Lecture notes: reading a helical minibinder against a 3'-5' exonuclease

The surface covered by this binder is built mostly from loops, with a few helical residues at its edge. It is rich in basic side chains, but it also offers an exposed aromatic ring, a cysteine and several small polar residues. It belongs to a 3'-5' exonuclease from Alphaproteobacteria, and the sequence used may be one domain of the full protein. Enzymes of this class remove nucleotides from the 3' end of nucleic acid chains.

Target sequence: MLEKTTSVTPRLVADHCKKLTKDEINSLPIRRWEGPIHLVRDDNQVALAVDRLKNETLLGFDTETKPVFRKGISHLPSLLQLAGEELVYLFQLNRLTHFAPLQELMEDHHVAKVGVGIAQDMDQLRAIFSFNPVQCHDLGDMARAMGIESHGLRTMAARFFNFRISKRAQCSNWDSPVLKPFQITYAATDAWISREIFLAMRGEGSRAFDKLAI

The binder is a minibinder of 94 residues, made of helices joined by short loops.

Starting binder sequence: MKEDYKEIIKELKKYVKELDLDEKQREVFMEILDLMLDFLKDTDEPDLKKMFKAHFKNSLDDFDIDEQKEYRALFKRILKKLNELLKEEEERER

Predicted complex (target, then binder):
Amino acid sequence: MLEKTTSVTPRLVADHCKKLTKDEINSLPIRRWEGPIHLVRDDNQVALAVDRLKNETLLGFDTETKPVFRKGISHLPSLLQLAGEELVYLFQLNRLTHFAPLQELMEDHHVAKVGVGIAQDMDQLRAIFSFNPVQCHDLGDMARAMGIESHGLRTMAARFFNFRISKRAQCSNWDSPVLKPFQITYAATDAWISREIFLAMRGEGSRAFDKLAI
Amino acid sequence: MKEDYKEIIKELKKYVKELDLDEKQREVFMEILDLMLDFLKDTDEPDLKKMFKAHFKNSLDDFDIDEQKEYRALFKRILKKLNELLKEEEERER
Repeated sequence: MLEKTTSVTPRLVADHCKKLTKDEINSLPIRRWEGPIHLVRDDNQVALAVDRLKNETLLGFDTETKPVFRKGISHLPSLLQLAGEELVYLFQLNRLTHFAPLQELMEDHHVAKVGVGIAQDMDQLRAIFSFNPVQCHDLGDMARAMGIESHGLRTMAARFFNFRISKRAQCSNWDSPVLKPFQITYAATDAWISREIFLAMRGEGSRAFDKLAI
Repeated sequence: MKEDYKEIIKELKKYVKELDLDEKQREVFMEILDLMLDFLKDTDEPDLKKMFKAHFKNSLDDFDIDEQKEYRALFKRILKKLNELLKEEEERER
């Protein structure tokens, strides 16, 4: 089998336990997801997207929410990102009304969902559509259990892979009906790297960790 | 009130153009201000200072460490101008 051309090589376990300084991270090159991205904006696309995603055993997971710059306002996520092995799906939640296929995916015990802060993200998604999440694993909690000092998405990416990922789009307007290319790349990258971090942690040899894949 | 905030951001863009910035520095702050204008399309009465600070922080983290000190100095100057423009608008409204 051909190896993925965008694969990352994790470093030794001992190196991964110690936290990088902010200056060390900022000296690293920026990388991003360079594979296919499918933006799902219409209800008629959701079932096909989920049919593809249900074949995955592991999905990188993230959401994007319009930042709050006004008193007394809160927002629900407007974007859901699910990264498979070779492509990333982005679901513009504020343009969709038919969530049954996504409910099936979130409730599918054969499909693991991994991300940082995933429980809170799932709680926010449940305000949009009904589901009982299963096989959800928090990368930060996993890092803590392994004695790794870095628990955030960007710090773990830097620690495991010797690159950093851009924060540029983080505070952009995610409620915009037409997302700009830099927003699409940013969102896809966050989900992609969540999946890669999980794989890097599993590749460091925990038998308990291997059972999560089953 | 959206129009007042829009005018404040436009004045800040003029101020940025008058600063002695290199091309990259100008592009960074102009992009931040354009992102703030994009928010005004669907956000009433935003905290412009909070918005400017958040976008700058994220942009700063994308730069090499040896560039960050200079960008922080520029940010402080532009933020000071934003504070002046906000105060002037507040005084006109009273």

Two stretches of the target make up most of the site. One is the loop K66, P67, V68, F69 and R70. The other runs from R164 to K180 and includes S166, K167, R168, C171, S172 and N173. D23, N26, I30 and F182 lie around them. The binder's second and third helices, with the loop between them, do most of the covering. In the starting model, F39 lies over the F69 loop and reaches N173, D42 pairs with K66, and D61 and D62 face the basic stretch around K167.

The structures are computer models, and whether a mutation strengthens, weakens or preserves binding is likewise a computed judgment, not a measurement. Each variant below is built on the incumbent, the best design so far, and replaces it only if predicted to bind better. At each mutation, pause and guess before reading on.

1. Tried E31→S/F39→M; binding to the target drops, per model, and the starting design stays the incumbent. Both positions are on the binder's second helix. E31 forms a salt bridge with the target's R168, while F39 lies against K66, P67, F69, S172 and N173. Neither replacement is placed with confidence, so the new contacts are unknown. Serine cannot keep the charge pairing and methionine has no aromatic ring, but with two mutations made together the loss cannot be assigned to either one.

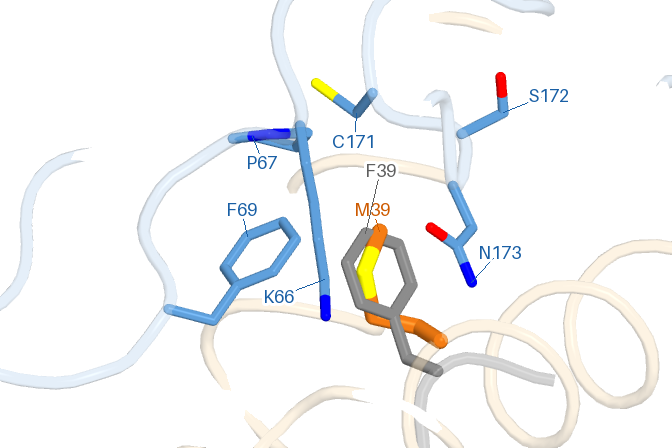
Close-up of F39→M, with the old side chain in gray, the new one in orange and target residues including K66, F69 and N173 in blue. The close-ups each come from a single predicted structure, whose polar contacts are dashed; the text goes by what most predictions agree on, which may be fewer bonds.

2. The N58→A variant's predicted affinity for the target increases, and it becomes the incumbent. N58 sits on the third helix, where it rests against the target's K167 without a recorded hydrogen bond. A58 still touches K167. The contact list therefore looks much the same before and after, and does not explain the gain. One possible reason is that the asparagine's polar group was finding no partner there, so little is lost by removing it.

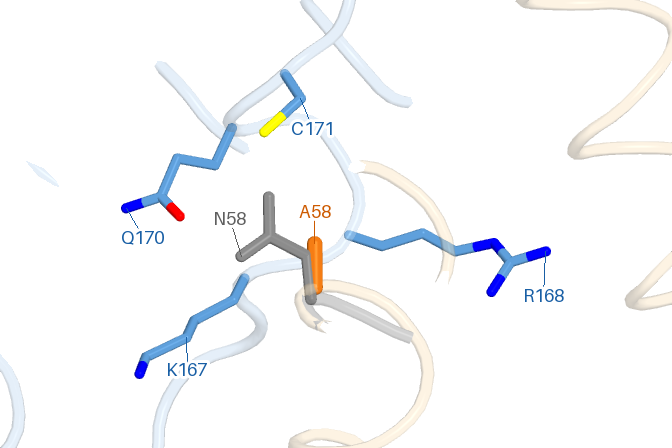
Close-up of N58→A on the binder, with K167, R168, Q170 and C171 of the target.

3. Per the model, D38→N appears to compromise binding severely, and the N58→A design remains the incumbent. D38 is on the second helix and forms a salt bridge with the target's K180. Asparagine is nearly the same size but carries no charge, and the model gives it no dependable position. The likely reason is the lost charge pairing with K180, since so little else about the side chain changes.

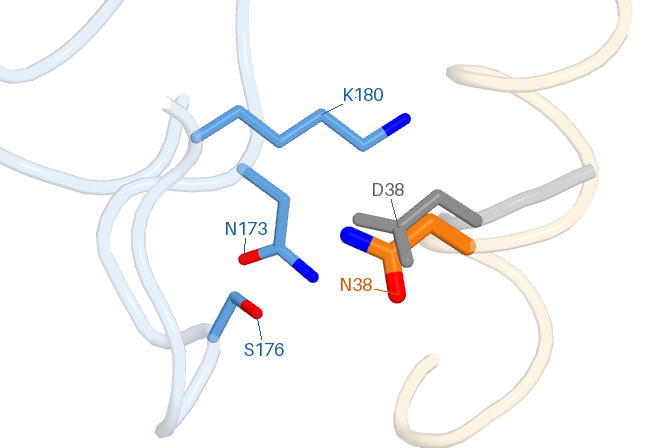
Close-up of D38→N on the binder, with N173, S176 and K180 of the target.

4. The D42→E variant is predicted to leave this binder far less able to bind the target, so the incumbent is unchanged. D42, near the end of the second helix, does several jobs: its side chain forms a salt bridge with K66 and a hydrogen bond to N173, and its backbone also hydrogen-bonds to K66. Glutamate keeps the negative charge but is longer, and its placement is uncertain. The inference is that length matters here as well as charge.

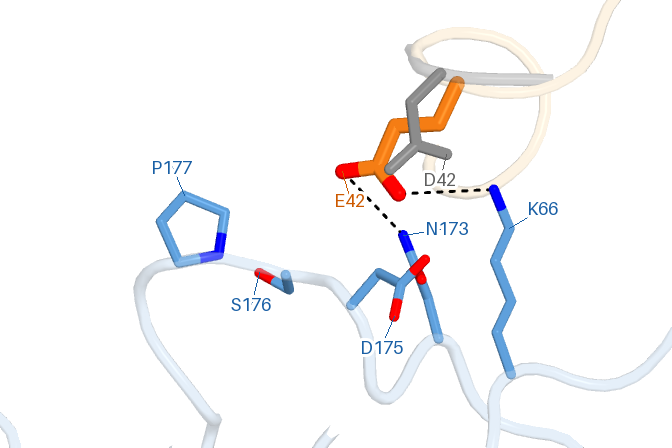
Close-up of D42→E on the binder, with K66, N173, D175, S176 and P177 of the target.

5. The model suggests that E31→L/D42→E leaves affinity for the target much lower than before, and the incumbent again stays. Leucine at position 31 gives up the salt bridge with the target's R168, and glutamate returns at position 42, facing K66 and N173. Neither new side chain is confidently placed. D42→E alone is already predicted to be very costly, which may account for much of this result. What E31→L adds, for better or worse, cannot be read from the pair.

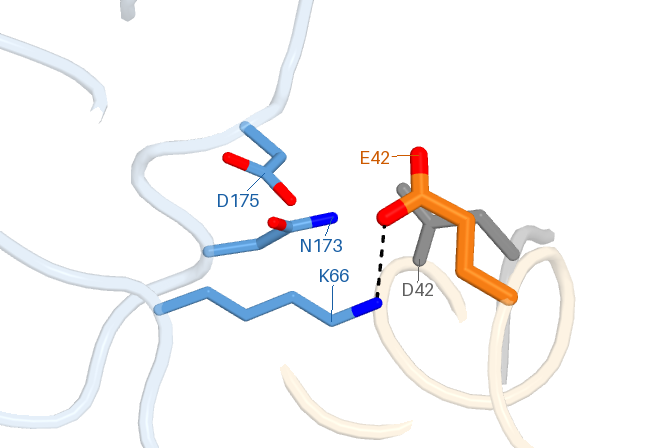
Close-up of D42→E from the paired variant, with K66, N173 and D175 of the target.

6. With M51→S, binding comes out weaker than for the incumbent in the prediction, so the mutation is dropped. M51 is on the third helix and lies against the target's F69. S51 still touches that ring, but it is small and polar where methionine is long and greasy, so it probably covers F69 less well. Elsewhere, the backbone hydrogen bond between the binder's D47 and F69 disappears, while E31 gains a contact with R168.

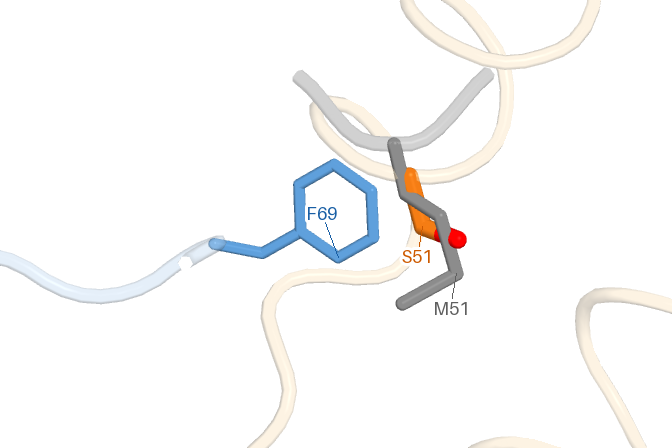
Close-up of M51→S on the binder, with F69 of the target.

7. Tried F63→Y; binding to the target holds steady, per model, and the incumbent is kept. F63 is in the loop after the third helix, with only slight contact to the target's N26 and R164. Y63 makes the same marginal contacts. Two neighbors do change: D62 loses its hydrogen bond to the backbone of K167, and D64 loses its salt bridge with R164. The level result is not explained by those losses. The mutation itself is mild, adding one hydroxyl to a ring at the edge of the site.

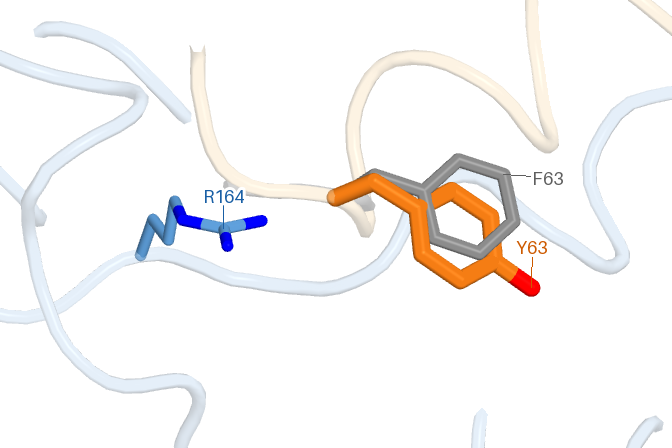
Close-up of F63→Y on the binder, with R164 of the target.

8. The F39→L variant's predicted affinity for the target decreases, and the incumbent stands. This tests position 39 of the second helix on its own. In the incumbent, F39 covers K66, P67, F69, C171, S172 and N173. L39 keeps K66, P67, F69 and N173 but loses C171 and S172. Leucine is greasy but smaller and not aromatic, so the likely reason is that it fills less of the space between the two target stretches.

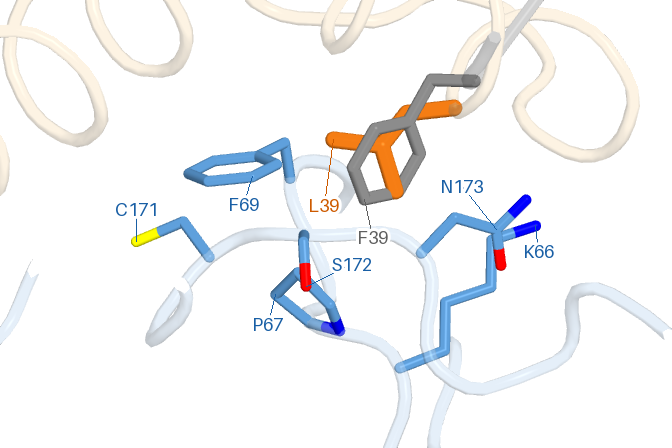
Close-up of F39→L on the binder, with K66, P67, F69, C171, S172 and N173 of the target.

9. Per the model, H55→I appears to boost binding, and the variant becomes the new incumbent, carrying N58→A and H55→I. Position 55 is on the third helix, facing the target's C171. H55 rests on C171 and hydrogen-bonds to its backbone. I55 gives up that bond but keeps the contact, and a greasy side chain may simply suit this spot better. Other contacts shift too: the backbone of D38 gains a hydrogen bond to N173, D42 comes near the like-charged D175, and D61 loses its salt bridge with K22.

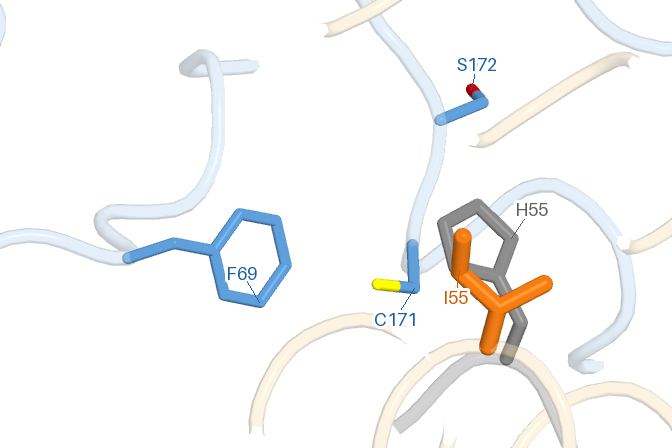
Close-up of H55→I on the binder, with F69, C171 and S172 of the target.

10. The P46→V/K50→E variant is predicted to leave this binder less able to bind the target, so the incumbent is retained. P46, in the loop before the third helix, only grazes F69; V46 grazes F69 and R70. K50, on the third helix, rests on F69, whereas E50 makes only slight contact. I55 also loses its contact with C171, and D38 its backbone hydrogen bond to N173. Weaker cover over F69 is a plausible reason, but the two mutations are not separated.

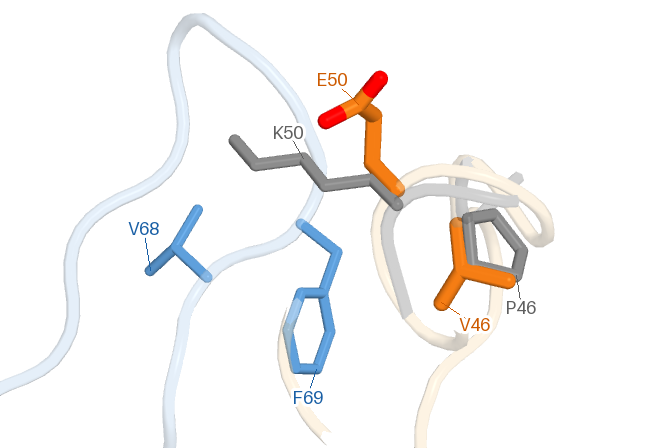
Close-up of K50→E and P46→V on the binder, with V68 and F69 of the target.

11. The model suggests that F39→H/S59→Y leaves affinity for the target higher than before, and the pair joins the incumbent. H39 still lies on K66, F69, S172 and N173, and its side chain adds hydrogen bonds to the backbones of C171 and N173. On the third helix, S59 has no steady contact with the target, while Y59 rests on R168. K50 also regains a hydrogen bond to the backbone of V68. Both new side chains are aromatic and can also hydrogen-bond, which may suit this mixed surface, but their shares of the gain are unknown.

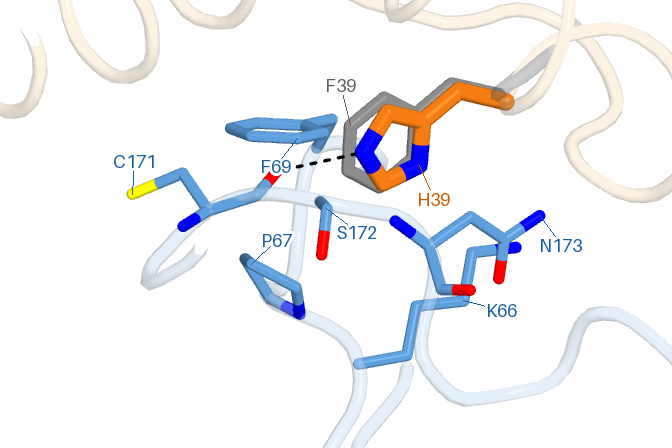
Close-up of F39→H on the binder, with K66, P67, F69, C171, S172 and N173 of the target.

12. With D62→Y, binding comes out far weaker than for the incumbent in the prediction, and the mutation is rejected. D62, near the end of the third helix, hydrogen-bonds through its side chain to S166 and the backbone of K167, and through its own backbone to R164. Y62 keeps only a contact with R168. The probable reason is that a bulky, uncharged ring cannot replace a compact acid beside these basic residues. D38 also loses its salt bridge with K180 in this model.

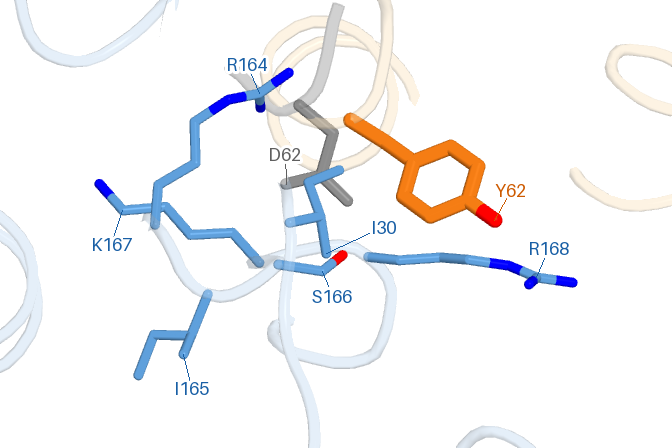
Close-up of D62→Y on the binder, with R164, S166, K167 and R168 among the target residues shown.

13. Tried K57→D; binding to the target holds steady, per model, and the incumbent does not change. K57 is on the third helix but has no steady contact with the target in the incumbent, and D57 has none either. Reversing a charge is a drastic change on paper, yet it probably matters little where the side chain meets nothing.

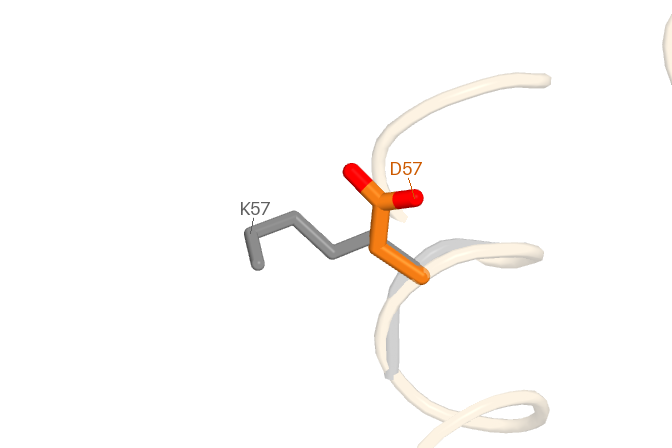
Close-up of K57→D on the binder, where no target residue is close enough to be drawn.

14. The T43→E variant's predicted affinity for the target is maintained, so the incumbent stays. T43 opens the loop after the second helix and hydrogen-bonds to the target's K66. E43 forms a salt bridge with the same lysine, as its charge would suggest. Meanwhile, D42 loses its backbone hydrogen bond to K66, and K50 loses its bond to the backbone of V68. The gain and the losses may offset one another.

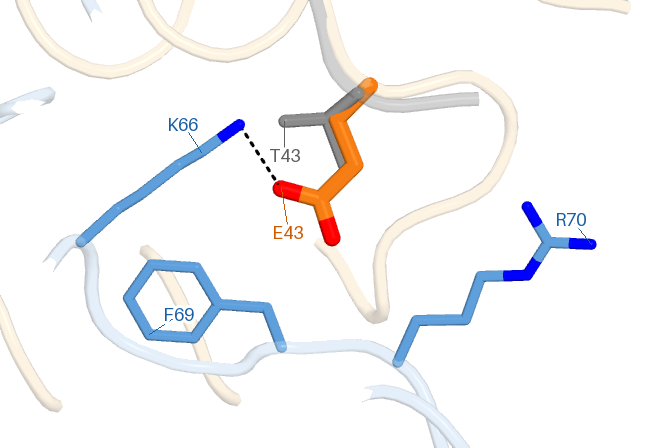
Close-up of T43→E on the binder, with K66, F69 and R70 of the target.

15. Per the model, F63→W appears to compromise binding, and the incumbent is kept. W63 forms a backbone hydrogen bond to the target's N26, where F63 has only marginal contacts, but D64 loses its salt bridge with R164. That loss is a poor explanation, because it also accompanies F63→Y, which is predicted to be neutral. Tryptophan's greater bulk is a possible cause, though the contacts do not settle it.

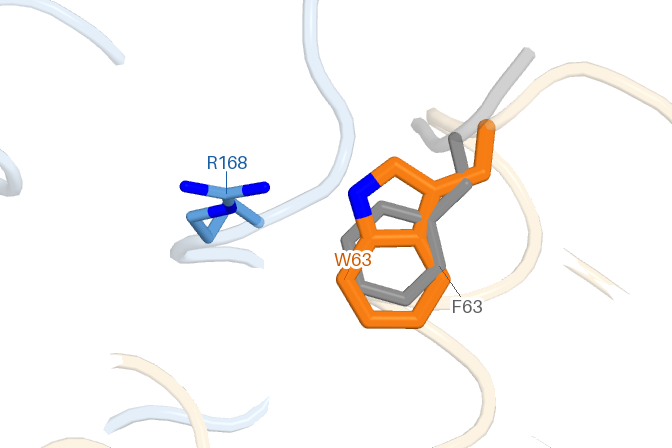
Close-up of F63→W on the binder, with R168 of the target.

The best design overall is therefore the variant from paragraph 11, with F39→H, H55→I, N58→A and S59→Y. It is predicted to bind far more strongly than the starting design, and its modelled interface is confident.

Final binder sequence: MKEDYKEIIKELKKYVKELDLDEKQREVFMEILDLMLDHLKDTDEPDLKKMFKAIFKAYLDDFDIDEQKEYRALFKRILKKLNELLKEEEERER

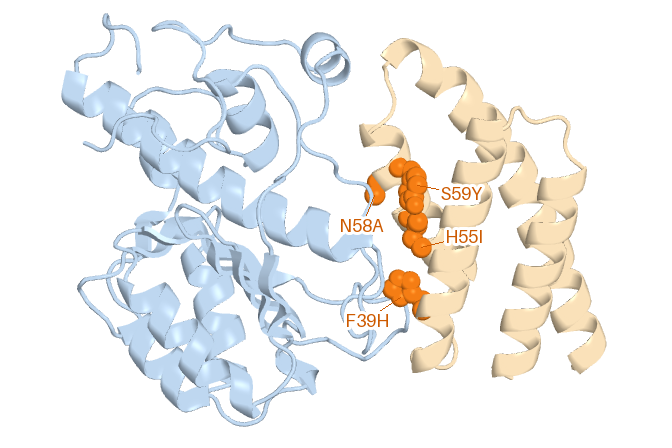
The whole final complex, with the target in pale blue, the binder in pale orange and the side chains that differ from the start as orange spheres.

What this target wants from a binder

The predictions favor compact acids opposite the target's basic residues. D38 faces K180, and losing its charge is predicted to be very costly. D42 serves K66 and N173, and even the longer glutamate is predicted to fail there. D62 serves S166 and K167, and tyrosine is a poor substitute. Keep all three as aspartate.

Around F69 and C171, the predictions favor good cover. Position 39 wants a ring: leucine alone is predicted to be worse, methionine is worse in a pair, and histidine is better in a pair. Position 51 favors methionine over serine, and position 55 favors isoleucine over histidine. Keeping K50 is prudent, although glutamate was tried there only alongside P46→V.

On the rest of the third helix, alanine is favored over asparagine at position 58. Tyrosine at position 59 is promising against R168, but was tested only together with H39. Positions 43 and 57 look tolerant of the acids tried. Position 63 accepts tyrosine but not tryptophan, so avoid excess bulk there. The value of E31 remains open, because it was never changed alone.